Engineer: The target is a helix-turn-helix domain protein from Desulfovibrionaceae.

Target sequence: MEEKIIEGSDNVFADLGLPDPEERAYKADLIMVLESIIKRRGLTQVETARLCGTDQGTLSKVLRGRVGLVSTDRLLRWIGCLGGSVRITVDETPDHVPGPVSVCFLPACP

Starting nanobody, numbered sequentially along the chain: QVQLQESGGGLVQPGGSLRLSCAASGTYYGTFEMGWYRQAPGKERELVASIASLSPIEYAESVEGRFTISRDNVKNTLYLQMNSLKPEDTAMYYCRDGLWESWGQGTQVTVSS

This is the structural model for those sequences.
Amino acid sequence: MEEKIIEGSDNVFADLGLPDPEERAYKADLIMVLESIIKRRGLTQVETARLCGTDQGTLSKVLRGRVGLVSTDRLLRWIGCLGGSVRITVDETPDHVPGPVSVCFLPACP
Amino acid sequence: QVQLQESGGGLVQPGGSLRLSCAASGTYYGTFEMGWYRQAPGKERELVASIASLSPIEYAESVEGRFTISRDNVKNTLYLQMNSLKPEDTAMYYCRDGLWESWGQGTQVTVSS
Repeated sequence: MEEKIIEGSDNVFADLGLPDPEERAYKADLIMVLESIIKRRGLTQVETARLCGTDQGTLSKVLRGRVGLVSTDRLLRWIGCLGGSVRITVDETPDHVPGPVSVCFLPACP
Repeated sequence: QVQLQESGGGLVQPGGSLRLSCAASGTYYGTFEMGWYRQAPGKERELVASIASLSPIEYAESVEGRFTISRDNVKNTLYLQMNSLKPEDTAMYYCRDGLWESWGQGTQVTVSS
């Protein structure tokens, strides 16, 4: 059975105005998925920006790793705009401790 | 987070060459922007060169044609090949990871006659 990734605003780092390393990591993973699709389709950044409904300047900065310029929600939508299919799987952690957020790109997923 | 360690600086005569290395450890992603920056005494830190997977490599005008940035994602290492060095290239050189917004401690390059 599969469960969705939980993303919340109760992030301690955000509350303190600090960078959140976990959030940066899964955003980076989503951007790498996006990059993989862009490369496989042979899209230019101009074409990609048009398909995603964003400007090329913003897309360029995000692809370079400026993850603060983009929400996870926007990244999921951009992947969808390029023909990626996103599935969110959530499994409950033992003893209800906080769980990680992770991303994988099929077929390389375990 | 990523940890960055520069090496390869030193003293060299004008016209000489050096190769800087920046070893990355910790959580390293091989596609995002990384760059070399430098800071001479009394000056602001400035971009020397940057590399990212889907973007053109960028160089400061003052080093274009003389310096080459490259990246080895098997070794998780960023390089700066510096040729035809000039006294004005004298500075502390820093490696930066754009995803983590992290800096190394720097390596000194001194070009003197």

Analyst: All structures and binding effects here are computed predictions, not experimental measurements.

Engineer: The first design is E33Y+E101Y. The binder's E33, in CDR1, meets target R64 through a salt bridge, packing and a backbone hydrogen bond, while E101, in CDR3, forms a salt bridge with target R24. Rate the pair: helps, hurts, or neutral?

Analyst: Hurts, and badly, in the prediction. No reliable bound arrangement emerges. Losing both charge pairs is the likely cause, though the two edits cannot be judged separately here.

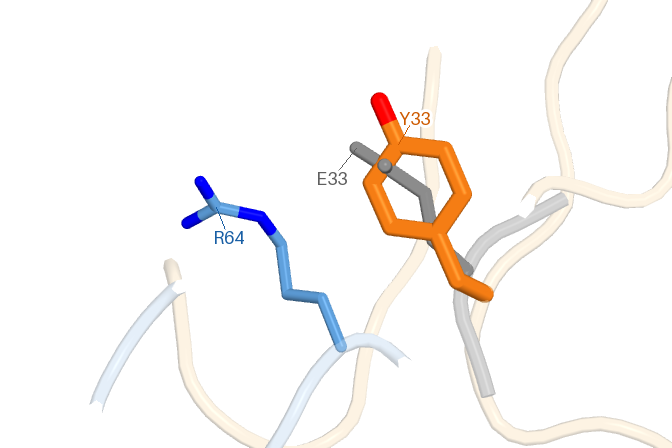
E33Y beside target R64, with the old side chain gray, the new one orange and the target's residues blue. Throughout, dashed lines are the polar contacts of just the one model drawn; the text goes by what most predictions agree on, which may be fewer bonds.

Engineer: In CDR3, L99 rests against target A28 and V67, and its backbone hydrogen-bonds to target R24. Would dropping L99A from the panel mean missing a better binder?

Analyst: No, drop it; predicted binding declines steeply. The binder's placement becomes uncertain, perhaps because alanine is too short to cover that nonpolar patch.

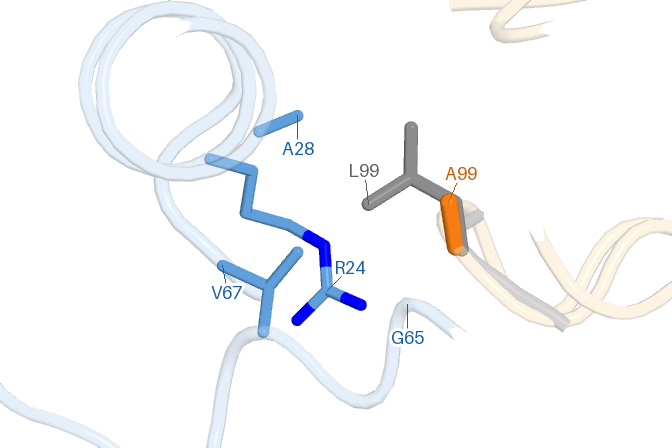
L99A with target R24, A28, G65 and V67.

Engineer: F32 in CDR1 lies among target A28, I31, M32, R64 and G65. How does F32N change affinity?

Analyst: It probably lowers it a great deal, and the modelled complex is too uncertain to read. The phenyl ring spans two stretches of the target, which a small polar amide seems unable to do.

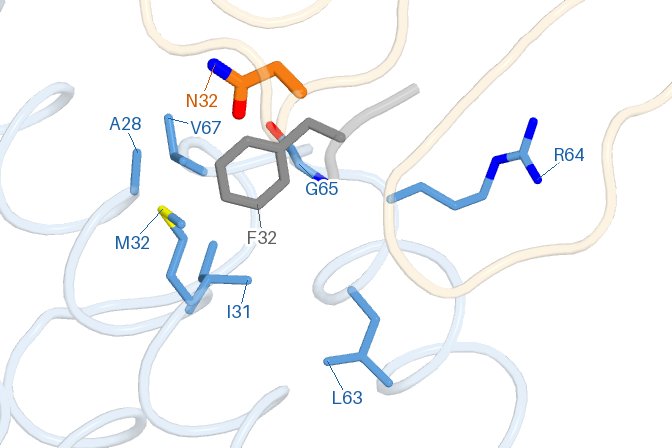
F32N with target A28, I31, M32, R64 and G65.

Engineer: Can L99N, replacing the binder leucine next to target A28 and V67, be regarded as beneficial?

Analyst: No, it is predicted to be highly detrimental, with no dependable docking. Asparagine is nearer to leucine in size than alanine is, which suggests that nonpolar character matters as well as bulk.

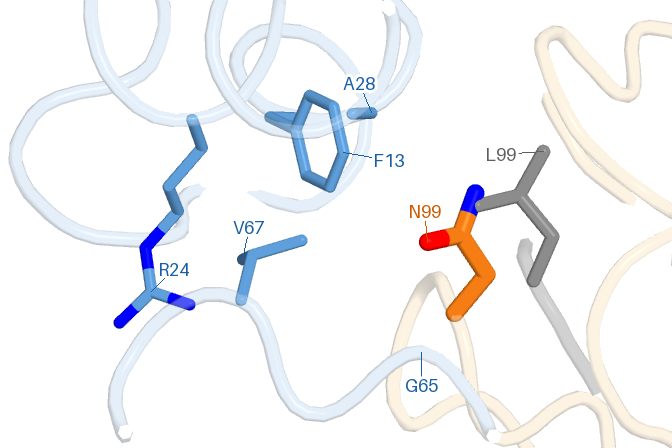
L99N with target F13, R24, A28 and V67.

Engineer: Could you help me understand how F32Y+L99E affects recognition? The binder's original ring and leucine both touch target A28.

Analyst: Predicted recognition suffers severely, and the new contacts cannot be assigned. Both edits bring polar groups to a largely nonpolar surface, so either could be responsible.

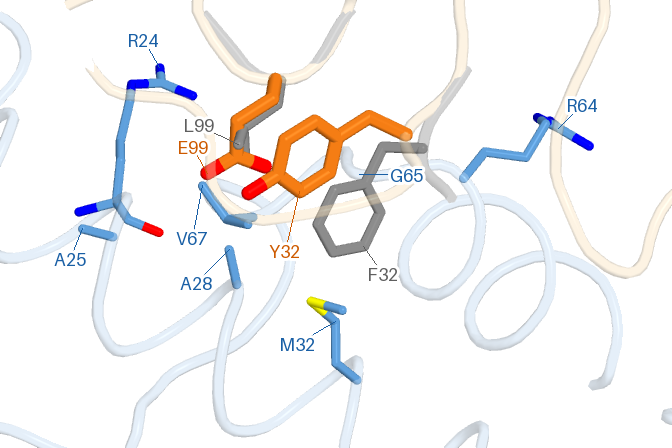
F32Y+L99E with target R24, A28, M32, R64 and V67.

Engineer: Is binding worse or better with F32Y alone, at the ring beside target I31 and M32?

Analyst: Far worse, as modelled, with no trustworthy complex, so this edit does harm even without L99E. Tyrosine adds only a hydroxyl. I infer that the site lacks either room or a hydrogen-bond partner for it.

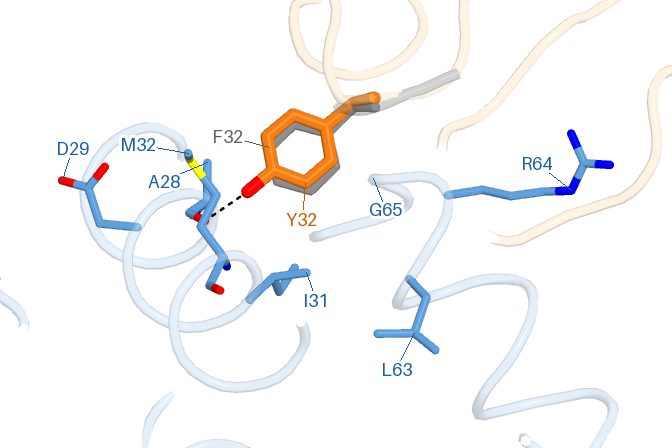
F32Y with target A28, I31, M32, R64 and G65.

Engineer: E33W replaces the CDR1 glutamate paired with target R64. Does it help, hurt, or make no difference?

Analyst: It hurts predicted binding greatly, leaving the binder without a clear placement. Tryptophan can stack against arginine, but here that apparently cannot stand in for the salt bridge.

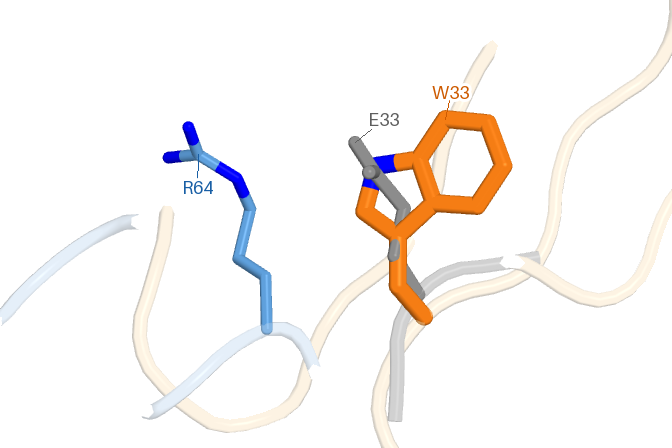
E33W with target R64.

Engineer: E33T puts a small polar residue at that same contact with target R64. If I skip it, do I miss a better binder?

Analyst: No, expected binding falls sharply, and the docking is again unresolved. Threonine could in principle keep the backbone hydrogen bond. With both small and large replacements faring poorly, glutamate's charge and reach look important.

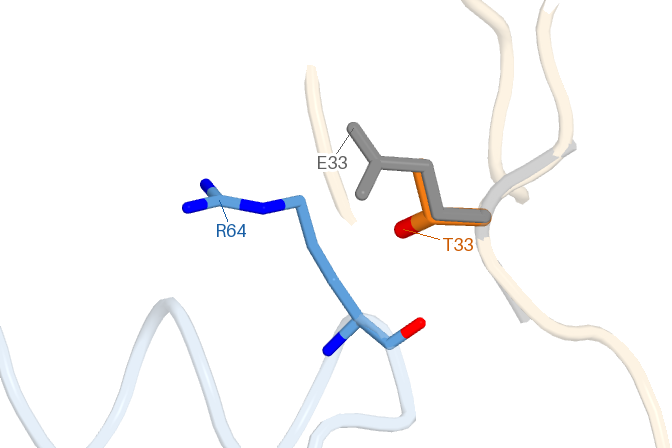
E33T with target R64.

Engineer: S53 in CDR2 hydrogen-bonds to target E35 and K39. What does S53R do to affinity?

Analyst: The prediction is a large drop, with no settled binding geometry. Arginine might pair with target E35, but it is much longer than serine and would bring positive charge close to target K39.

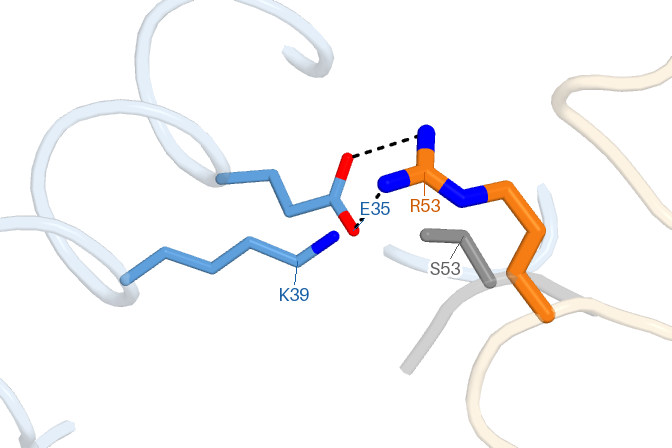
S53R with target E35 and K39.

Engineer: W100 in CDR3 leans on target P21 and R24. Is W100Q beneficial for engaging the target?

Analyst: No, it is computed to be strongly detrimental. There is no credible complex to inspect, but glutamine plausibly offers too little nonpolar surface to replace the indole.

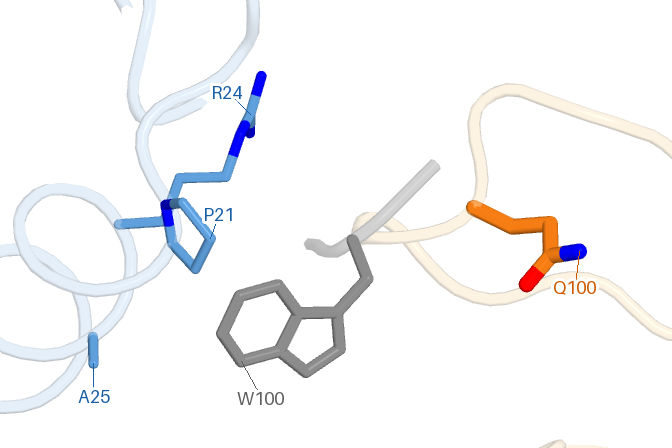
W100Q with target P21, R24 and A25.

Engineer: The baseline is still the starting nanobody, whose CDR3 residue G98 only grazes target G65. I wonder what G98Q does to recognition.

Analyst: Predicted recognition improves, and this design becomes the baseline. Q98 lies against target G65 and R66, and the binder's E101 gains packing against target R24. The new side chain seems to fill space beside the target loop that glycine leaves empty.

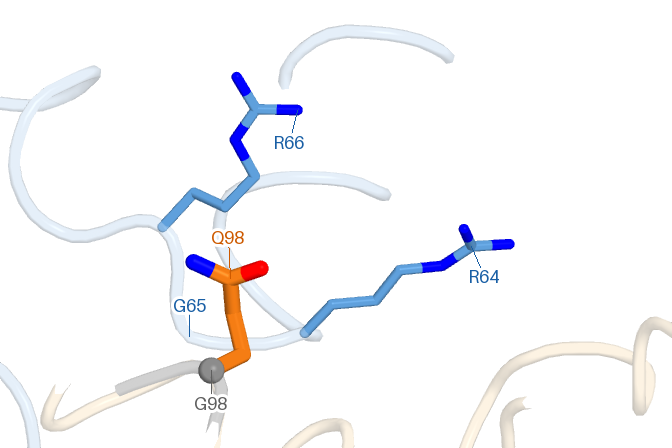
G98Q with target R64, G65 and R66.

Engineer: With G98Q in place, the binder's W100 touches target P21, R24 and A25. Is binding worse or better with W100L?

Analyst: Better, by prediction, so W100L joins the baseline. L100 sits on a different patch, target V12, F13 and L16. Elsewhere, binder Y28 reaches target F13, binder T31 meets target M32, and binder S55 hydrogen-bonds to target Q45. Target R24 loses its hydrogen bond to the L99 backbone and its packing with E101. Matching leucine to a hydrophobic patch, together with those other gains, appears to outweigh the losses.

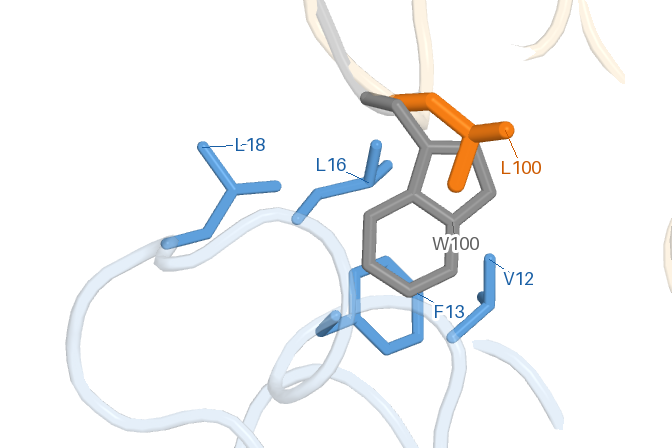
W100L with target V12, F13, L16 and L18.

Engineer: In this baseline, the binder's S53 touches and hydrogen-bonds to target E35. Rate S53E: helps, hurts, or neutral?

Analyst: Hurts heavily, as modelled, and no convincing arrangement appears. Repulsion from target E35 is plausible. Since arginine also fares badly, however, the shared problem may be length in a space suited to serine.

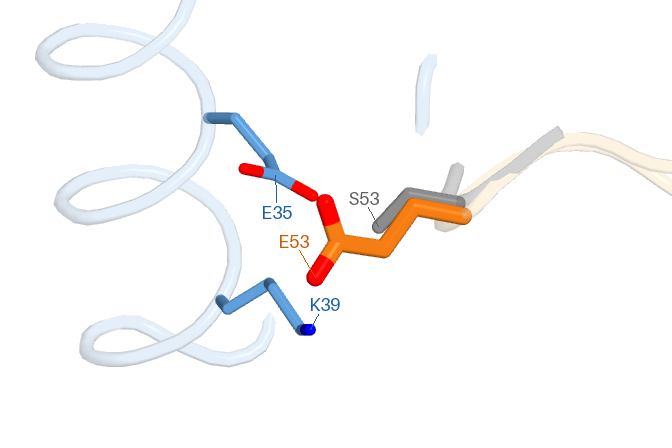
S53E with target E35 and K39.

Engineer: F32I+L100Y changes the binder's ring beside target I31 and M32 and its leucine on target V12, F13 and L16. Would leaving it out cost me a better binder?

Analyst: No, leave it out; predicted binding is much weaker and the contacts are uncertain. Branched isoleucine may fit poorly where a flat ring sits, or tyrosine may not suit the leucine's patch. This design cannot tell those apart.

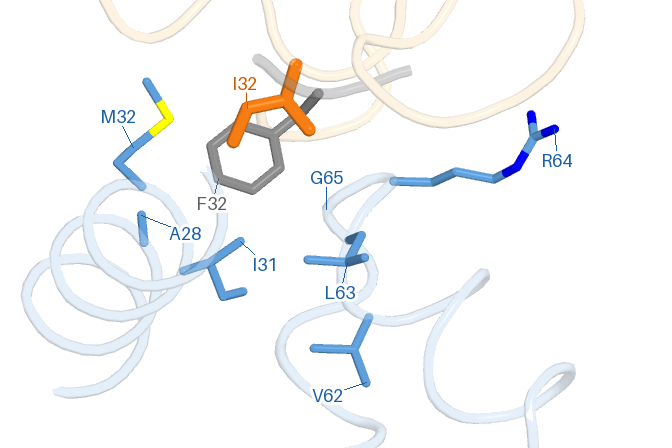
F32I with target A28, I31, M32, R64 and G65.

Engineer: T31 in CDR1 touches target M32 and E35, hydrogen-bonding to the latter, while S50 in CDR2 has no consistent target contact. How does T31H+S50V change affinity?

Analyst: It is predicted to raise it, and both edits enter the baseline. H31 keeps the same partners and the hydrogen bond, while V50 just brushes target R64. Such similar contacts do not explain the gain, and neither edit can take the credit alone.

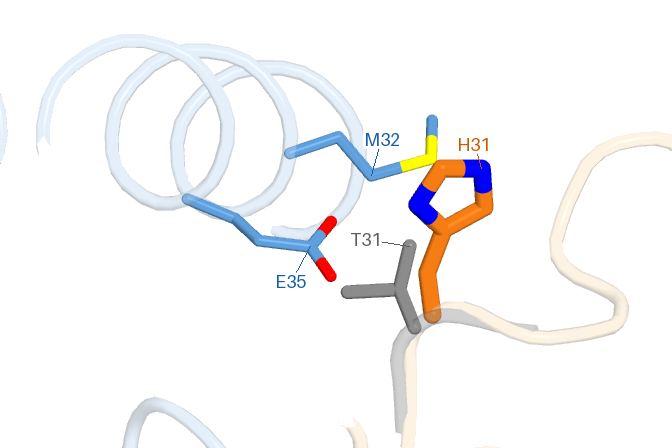
T31H with target M32 and E35.

Engineer: The binder's F32 still lies among target A28, I31, M32, R64 and G65. Can F32N be considered beneficial on this baseline?

Analyst: No, it is again predicted to be very detrimental. N32 makes only glancing contact with target L63 and R64. Binder L54 also loses its packing with target L63, and binder Q98 with target G65, suggesting that the ring helps seat the neighbouring loops.

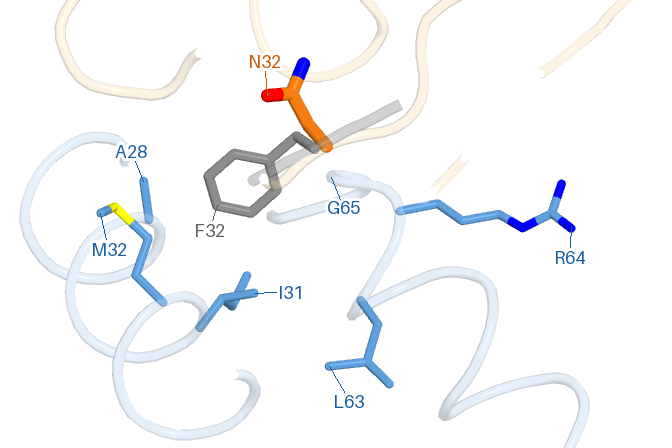
F32N with target A28, I31, M32, L63, R64 and G65.

Engineer: Help me understand the effect on recognition of L100D, at the binder leucine covering target V12, F13 and L16.

Analyst: Modelled recognition suffers greatly. D100 still touches target F13 and L16 but no longer V12, and binder Y28 gains a hydrogen bond to target D29. That bond probably cannot repay the cost of stripping water from a carboxylate against a hydrophobic surface.

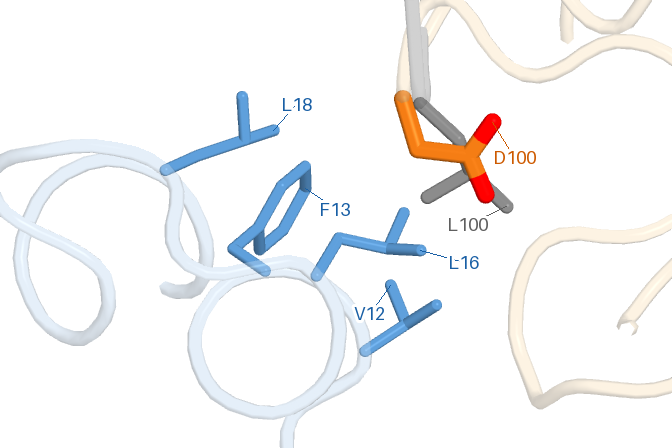
L100D with target V12, F13, L16 and L18.

Engineer: The binder's H31 contacts target M32 and E35, and its L99 now rests on target F13, A28 and G65. Is binding worse or better with H31N+L99R?

Analyst: Much worse in the prediction, with no well-defined complex. A charge at binder position 99 would plausibly disrupt nonpolar packing, in keeping with the other replacements there, but H31N may contribute too.

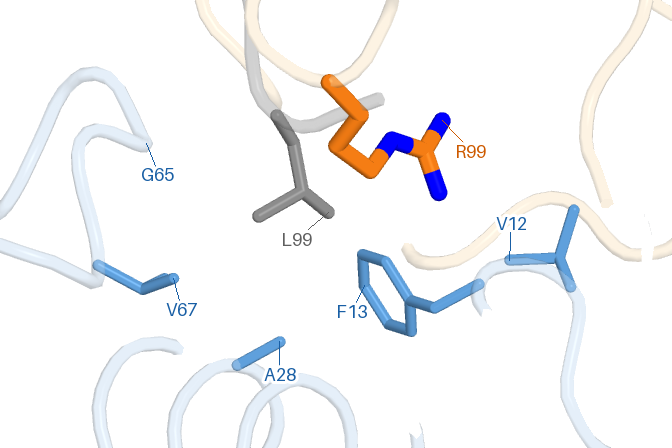
L99R with target V12, F13, A28, G65 and V67.

Engineer: Which design comes out best overall?

Analyst: The one carrying T31H+S50V+G98Q+W100L. It is predicted to bind far better than the starting nanobody, and its interface is modelled with confidence.

Its sequence is: QVQLQESGGGLVQPGGSLRLSCAASGTYYGHFEMGWYRQAPGKERELVAVIASLSPIEYAESVEGRFTISRDNVKNTLYLQMNSLKPEDTAMYYCRDQLLESWGQGTQVTVSS

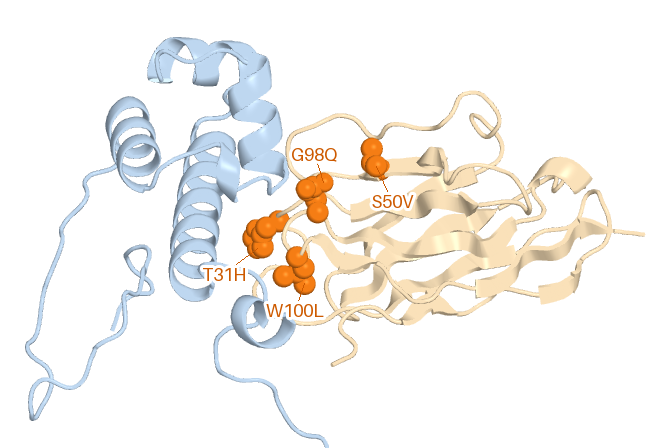
The whole final complex, with the target pale blue, the binder pale orange and the side chains that differ from the start as orange spheres.

Engineer: What does this target want from a binder?

Analyst: The predictions favor a hydrophobic centre. That means phenylalanine at binder position 32 against target A28, I31 and M32, leucine at 99 against target F13 and A28, and leucine at 100 on target V12, F13 and L16. Binder Y28 and L54 add packing, though no edit probes them.

Around that centre, they favor glutamate at binder position 33 for target R64, a small serine at 53 for target E35 and K39, and glutamine at 98 along target G65 and R66. Binder H31 and V50 are supported only as a pair. Binder E101 keeps its salt bridge to target R24, but its separate value is unknown.

They disfavor shrinking the binder's L99, putting polar or charged side chains at 99 or 100, placing long charged residues at 53, giving up the charge at 33, and altering F32 by even a hydroxyl.